The target is an HTH crp-type domain-containing protein from a Bacteroidota bacterium.

Target sequence: MFGFNIIKRYCDQNTDLLGTLHTILYNQINGRMATTLLYIDSFKQDYPEIFQLLSRKDIANFAGTSTESAVKLLKTVEKDGLIQLIEKNISIINYEALTEISKRG

Starting nanobody, numbered sequentially along the chain: QVQLQESGGGLVQAGGSLRLSCAASGSSIRNLPVGWYRQAPGKQREFVAISYSERTKYAGSVKGRFTISRDNAKNTVYLQMNSLEPEDTAVYYCNVFQNGVAYWGQGTQVTVSA

Predicted complex (target, then binder):
Amino acid sequence: MFGFNIIKRYCDQNTDLLGTLHTILYNQINGRMATTLLYIDSFKQDYPEIFQLLSRKDIANFAGTSTESAVKLLKTVEKDGLIQLIEKNISIINYEALTEISKRG
Amino acid sequence: QVQLQESGGGLVQAGGSLRLSCAASGSSIRNLPVGWYRQAPGKQREFVAISYSERTKYAGSVKGRFTISRDNAKNTVYLQMNSLEPEDTAVYYCNVFQNGVAYWGQGTQVTVSA
Repeated sequence: MFGFNIIKRYCDQNTDLLGTLHTILYNQINGRMATTLLYIDSFKQDYPEIFQLLSRKDIANFAGTSTESAVKLLKTVEKDGLIQLIEKNISIINYEALTEISKRG
Repeated sequence: QVQLQESGGGLVQAGGSLRLSCAASGSSIRNLPVGWYRQAPGKQREFVAISYSERTKYAGSVKGRFTISRDNAKNTVYLQMNSLEPEDTAVYYCNVFQNGVAYWGQGTQVTVSA
């Protein structure tokens, strides 16, 4: 396992450093899920409800993981404020952070 | 790691047909999401077709005219393009999504003349 610090030049908001590091490590574990979400998002221009059309099993298969793991990962990414889960729909909240996580793999 | 090479592009008159091929190597594309995208000059790359889990989806502008298919024995993806229009002029890219990673070919030019 490995870590990734999110560094903001202007914002050392007295963030709990240990909690922040735990979140970054967990997000890097989710790099394949981040890439998968961005990949699916690329279809939304023609299929605005694309996330509603794909099952959690479909999303898991794209990411190369089990359905159970995909569900847990999605809930974790939501808890971190990067996406919002509304029924079957997934809204990307923070594209920049999600993109950075996808690059860390 | 999968590598992709598109072919079959060229110049064709409006109303004509072309079949694009995307040969994959390094890994089997069986059971993987595979797709076609295109990029016209000065525009962003846009979705054309995707095949996944025995399903296919198409962009509205090509539905009914384009067909994505696979030949798993040849590890190859195809895009049959019928009733071509000048607006279909673009570089066409194939794509395979494997274990959270998107792999892209180098593209093949399709030019449709009036």

All structures and binding effects here are computed, and would need experiments to confirm them.

The first mutant, with P33L in the binder's CDR1 and F97A in CDR3, is predicted to bind less tightly than the starting nanobody. Neither can be placed reliably on the target, so contacts offer no explanation. The start remains the working design.

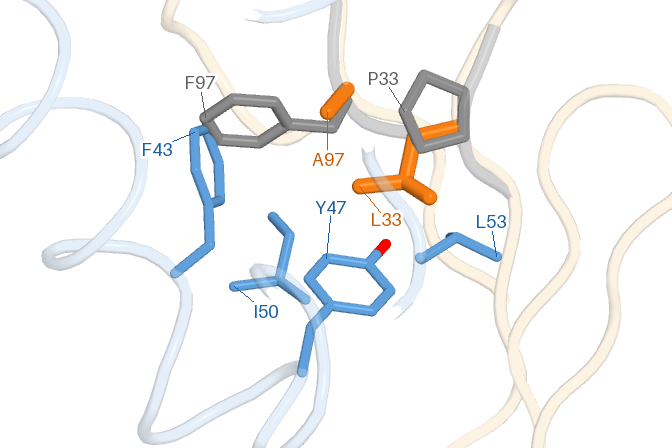
P33L and F97A near target F43, Y47, I50 and L53, with the old binder laid onto the new pose (old side chains gray, new ones orange, target blue). In every panel, a dashed line is a polar contact in that particular model; some don't hold up in repeat predictions, and the text doesn't count them.

The mutant combining I50L in the binder's CDR2 with G100P in CDR3 shows poorer predicted binding and is dropped. Proline restricts a backbone that glycine leaves flexible, but without a dependable pose neither edit can be blamed.

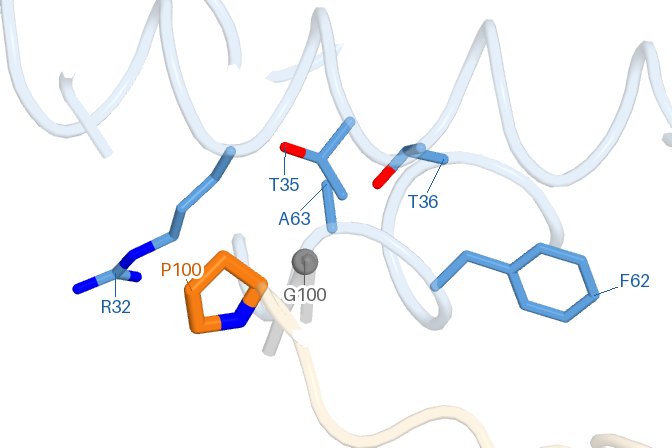
G100P with target R32, T35, T36, F62 and A63.

When Y52D in CDR2 and F97D are introduced into the working design, predicted binding is weakened. Both trade an aromatic ring for a small acid, though the pose is too uncertain to say what is lost. Neither is kept.

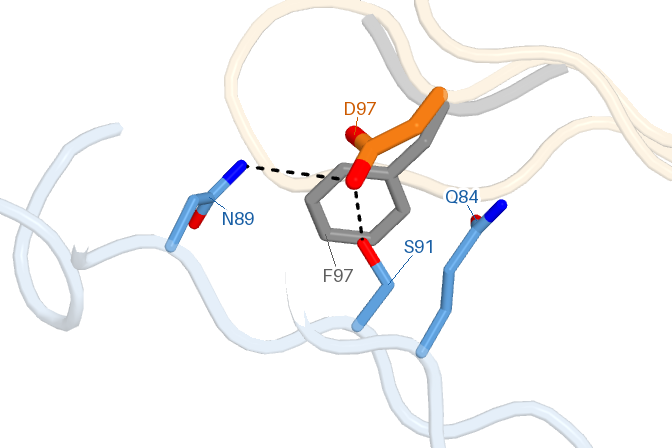
F97D near target Q84, N89 and S91, with the old binder laid onto the new pose.

A mutant pairing P33N with R55Y in CDR2 is expected to bind about as tightly as the working design, which stays in place. Its contacts are unresolved, and the edits could be neutral or could offset each other.

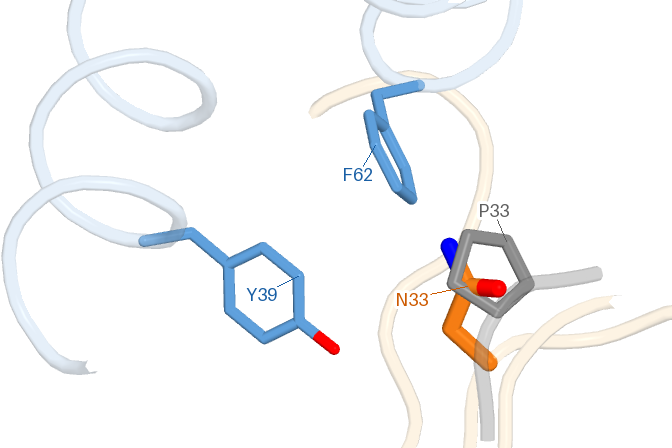
P33N beside target Y39 and F62.

The P33N and G100L mutant shows poorer computed binding and is set aside. Losing the glycine may be costly, but P33N comes with it, and there is no trustworthy interface to inspect.

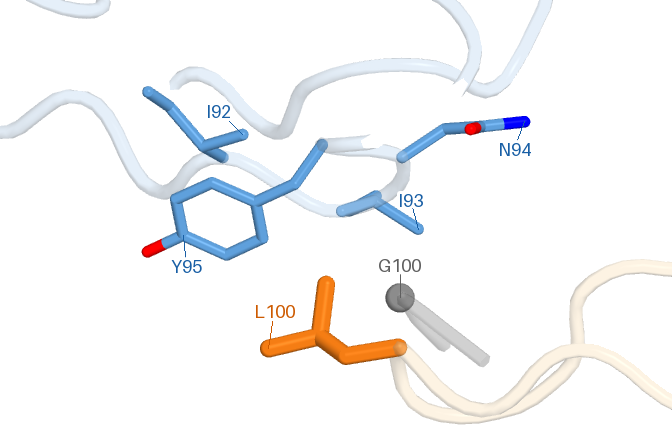
G100L near target I92, I93, N94 and Y95, with the old binder laid onto the new pose.

When P33K alone enters the working design, modelled binding is weakened, so proline stays. A long, charged side chain appears unsuitable here, although the uncertain placement cannot show why.

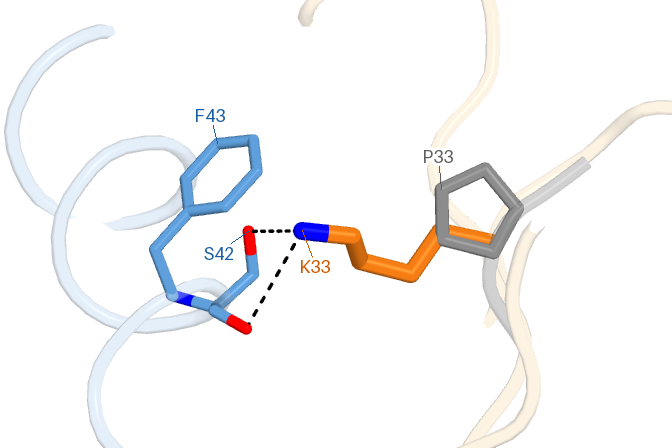
P33K near target S42 and F43, with the old binder laid onto the new pose.

With A59V in CDR2 and F97Y, the nanobody is predicted to bind less tightly than the working design. The edits add bulk and a ring hydroxyl, respectively, but no reliable contacts account for the result. Both are discarded.

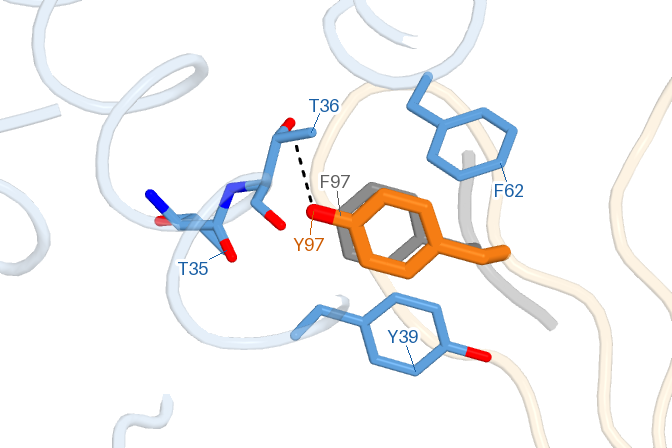
F97Y with target T35, T36, Y39 and F62.

The mutant carrying L32N in CDR1 and F97L shows better predicted binding and becomes the working design. The nanobody now has a well-defined pose, in which its L97 rests against T36, Y39 and F62 on the target's helices. Binder N32 makes no consistent contact. Leucine plausibly fits this largely nonpolar patch better than a rigid ring, but L32N could help indirectly through loop shape.

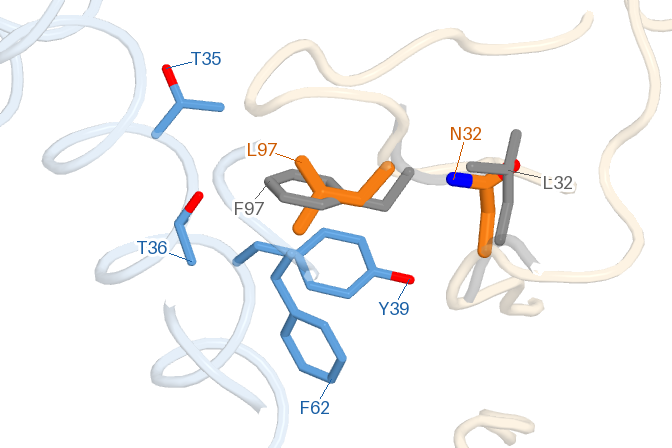
F97L and L32N with target T35, T36, Y39 and F62.

When Y52F is introduced, predicted binding is improved, and the edit is kept. The tyrosine lies against target L54 and F62, while phenylalanine holds both and also reaches target Y47 and I50. Removing the hydroxyl probably lets the ring settle further into these hydrophobic surroundings.

Elsewhere, binder Y37 shifts from target S42 to F43, binder R55 meets target L53, and binder N99 gains a backbone-to-backbone hydrogen bond with target F62. Backbone hydrogen bonds from binder Y58 to target Y47 and from binder G60 to target D46 are lost.

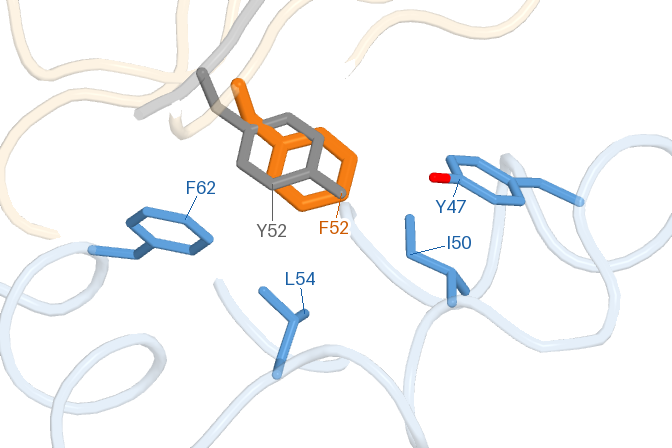
Y52F among target Y47, I50, L54 and F62.

Taken together, the CDR3 edits N95Y and L97H are expected to leave binding far weaker than in the working design, and they are rejected. Beforehand, binder N95 hydrogen-bonds to target Y39 and binder L97 covers target T36, Y39 and F62. Afterwards, no clear pose remains. Crowding at 95, polarity at 97 or both could disturb the fit around Y39.

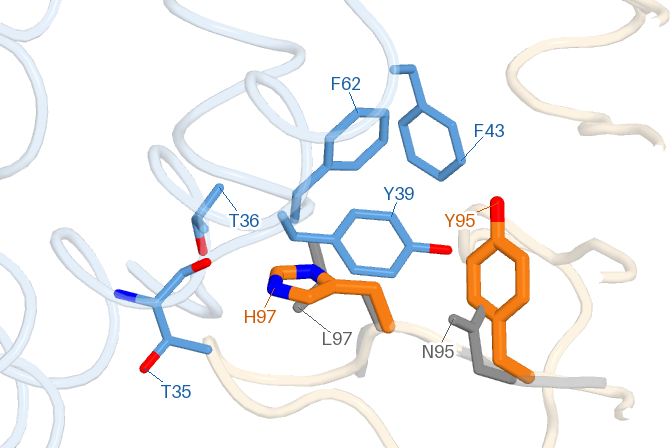
N95Y and L97H near target T35, T36, Y39, F43 and F62, with the mutant laid onto the earlier pose.

The mutant with Y58P in CDR2 and A102L in CDR3 shows better modelled binding, and both edits carry forward. Binder A102 only grazes target T35 and Y39, whereas the longer leucine packs against Y39, although binder L97 loses touch with target F62. Position 58 has no steady contact before or after. The added packing is a plausible cause, but stiffening by proline may also contribute.

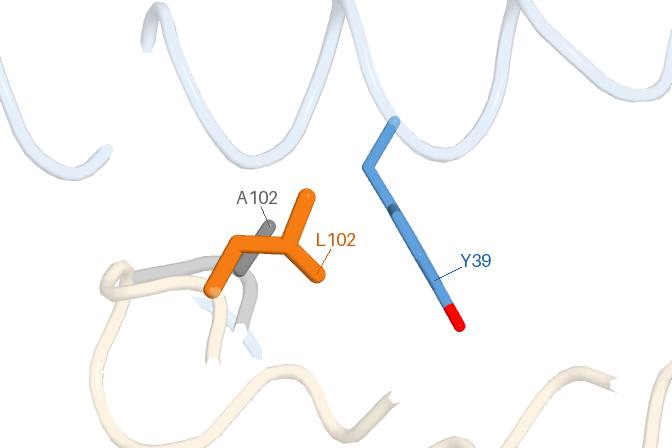
A102L beside target Y39.

When F52H and L102F are added to the working design, predicted binding is greatly weakened, and neither is retained. Binder F52 normally contacts target I50, L54 and F62, and binder L102 contacts target Y39, but the mutant cannot be placed reliably. Histidine may be too polar for its patch, or phenylalanine too bulky at 102.

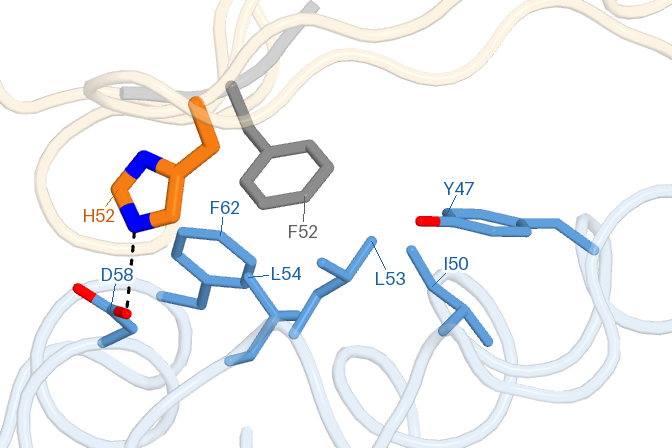
F52H with target Y47, I50, L53, L54, D58 and F62.

Taken alone, the F52E mutant is predicted to bind far less tightly than the working design. Glutamate keeps the contact with target I50 but gives up L54 and F62. The likely costs are lost ring packing and a charge placed among nonpolar side chains. Binder F52 stays.

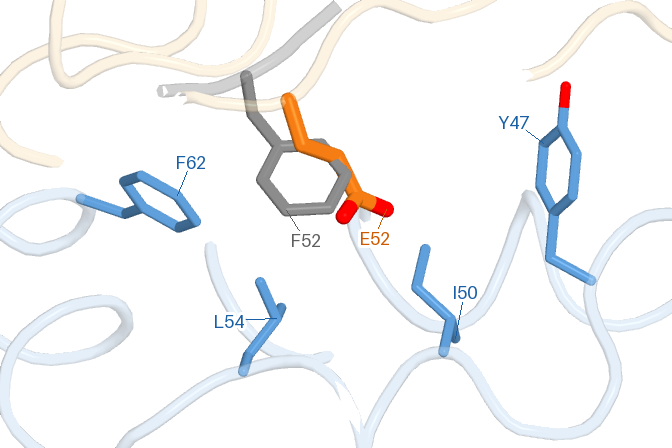
F52E with target Y47, I50, L54 and F62.

The mutant with binder edits I50Y and L97F shows much poorer computed binding and is dropped. Binder I50 touches target Y39, F43 and Y47, and tyrosine retains only F43 and Y47. At 97, phenylalanine adds target T35 and F62 to leucine's T36 and Y39. Binder K57 gains a hydrogen bond to the backbone of target D46, while binder F47 leaves that residue and binder N95 loses its hydrogen bond to target Y39. Either larger ring may distort the fit around Y39, outweighing the new contacts.

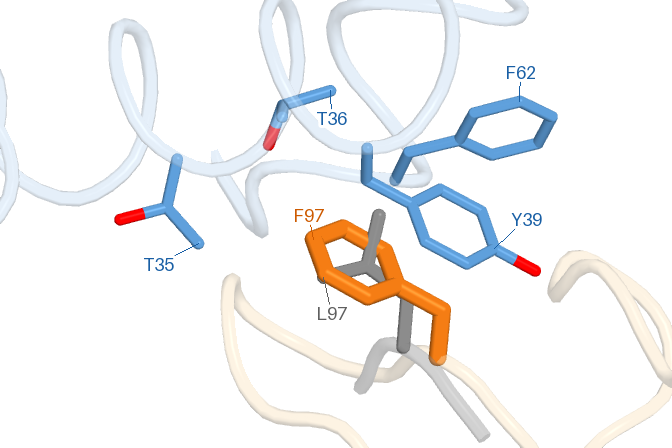
L97F with target T35, T36, Y39 and F62.

When G35D in CDR1 and G100R are introduced, expected binding falls sharply, so both glycines stay. Binder G35 just brushes target Y39, and binder G100 shares a backbone-to-backbone hydrogen bond with target F62. The mutant has no settled pose. Aspartate may lack room near Y39, or arginine may alter the backbone shape that this bond needs.

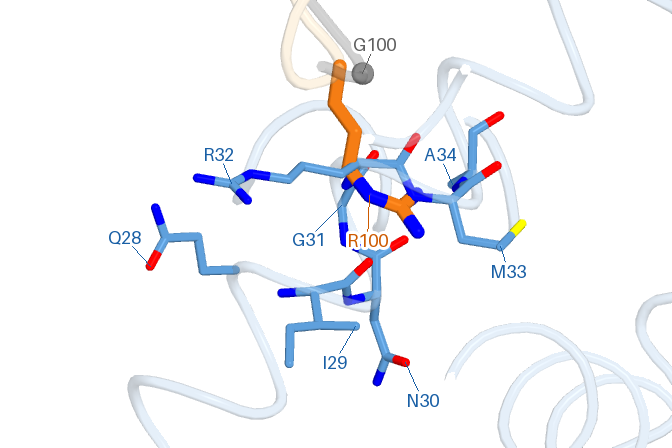
G100R near target Q28 through A34, with the mutant laid onto the earlier pose.

The P33F and R55K mutant is predicted to bind more tightly than the working design, and it is adopted. Proline at 33 contacts target Y39 and F62, and phenylalanine extends that reach to target I40, F43 and I50. Binder K55 lies against target L53, which arginine only skims. Binder Y37 gains packing and a hydrogen bond with target Y39 as binder I50 leaves it, and binder F52 exchanges target F62 for L53. Filling the hydrophobic space at 33 is an attractive explanation, though neither edit is tested alone.

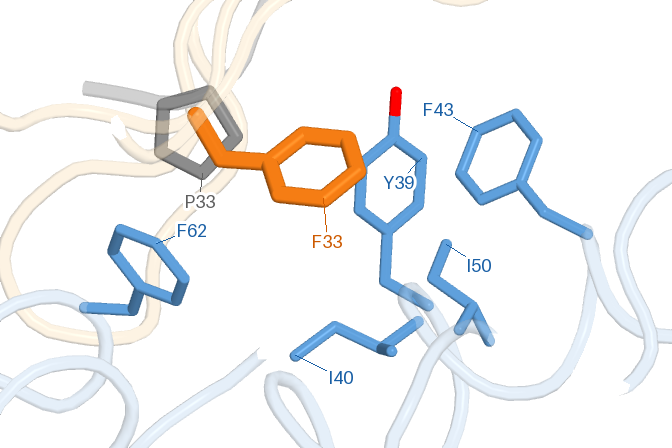
P33F among target Y39, I40, F43, I50 and F62.

This mutant is the best design overall, carrying L32N, P33F, Y52F, R55K, Y58P, F97L and A102L. It has a confidently modelled interface and is predicted to bind far better than the start.

Final sequence: QVQLQESGGGLVQAGGSLRLSCAASGSSIRNNFVGWYRQAPGKQREFVAISFSEKTKPAGSVKGRFTISRDNAKNTVYLQMNSLEPEDTAVYYCNVLQNGVLYWGQGTQVTVSA

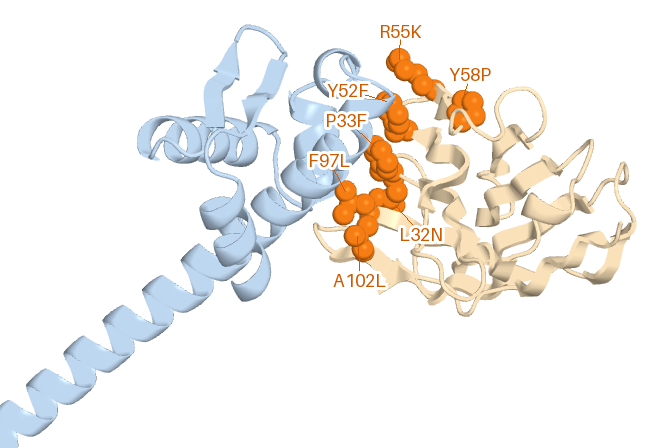
The whole final complex, with the target pale blue, the binder pale orange and side chains that differ from the start as orange spheres.

The predictions favor a binder that covers the target's hydrophobic surface around Y39, F43, I50, L54 and F62 with closely fitted nonpolar side chains. On the binder, that means phenylalanine at 33 and 52, leucine at 97 and 102, and isoleucine at 50, supported by framework Y37 and F47, with K55 lying against target L53. The case for F52 is clearest because single edits isolate it, while the other adopted edits come in pairs.

The favored interface also keeps specific hydrogen bonds. Binder Y37 and N95 bond to target Y39, and binder S53 to target D58. The binder's backbone bonds to target Y47 at P58, and to the backbone of target F62 at N99 and G100.

The predictions argue directly against glutamate at binder 52 and, in the starting nanobody, lysine at 33. With less certainty, paired edits warn against polar or aromatic residues at 97, large rings at 50, 95 or 102, and replacing the glycines at 35 and 100.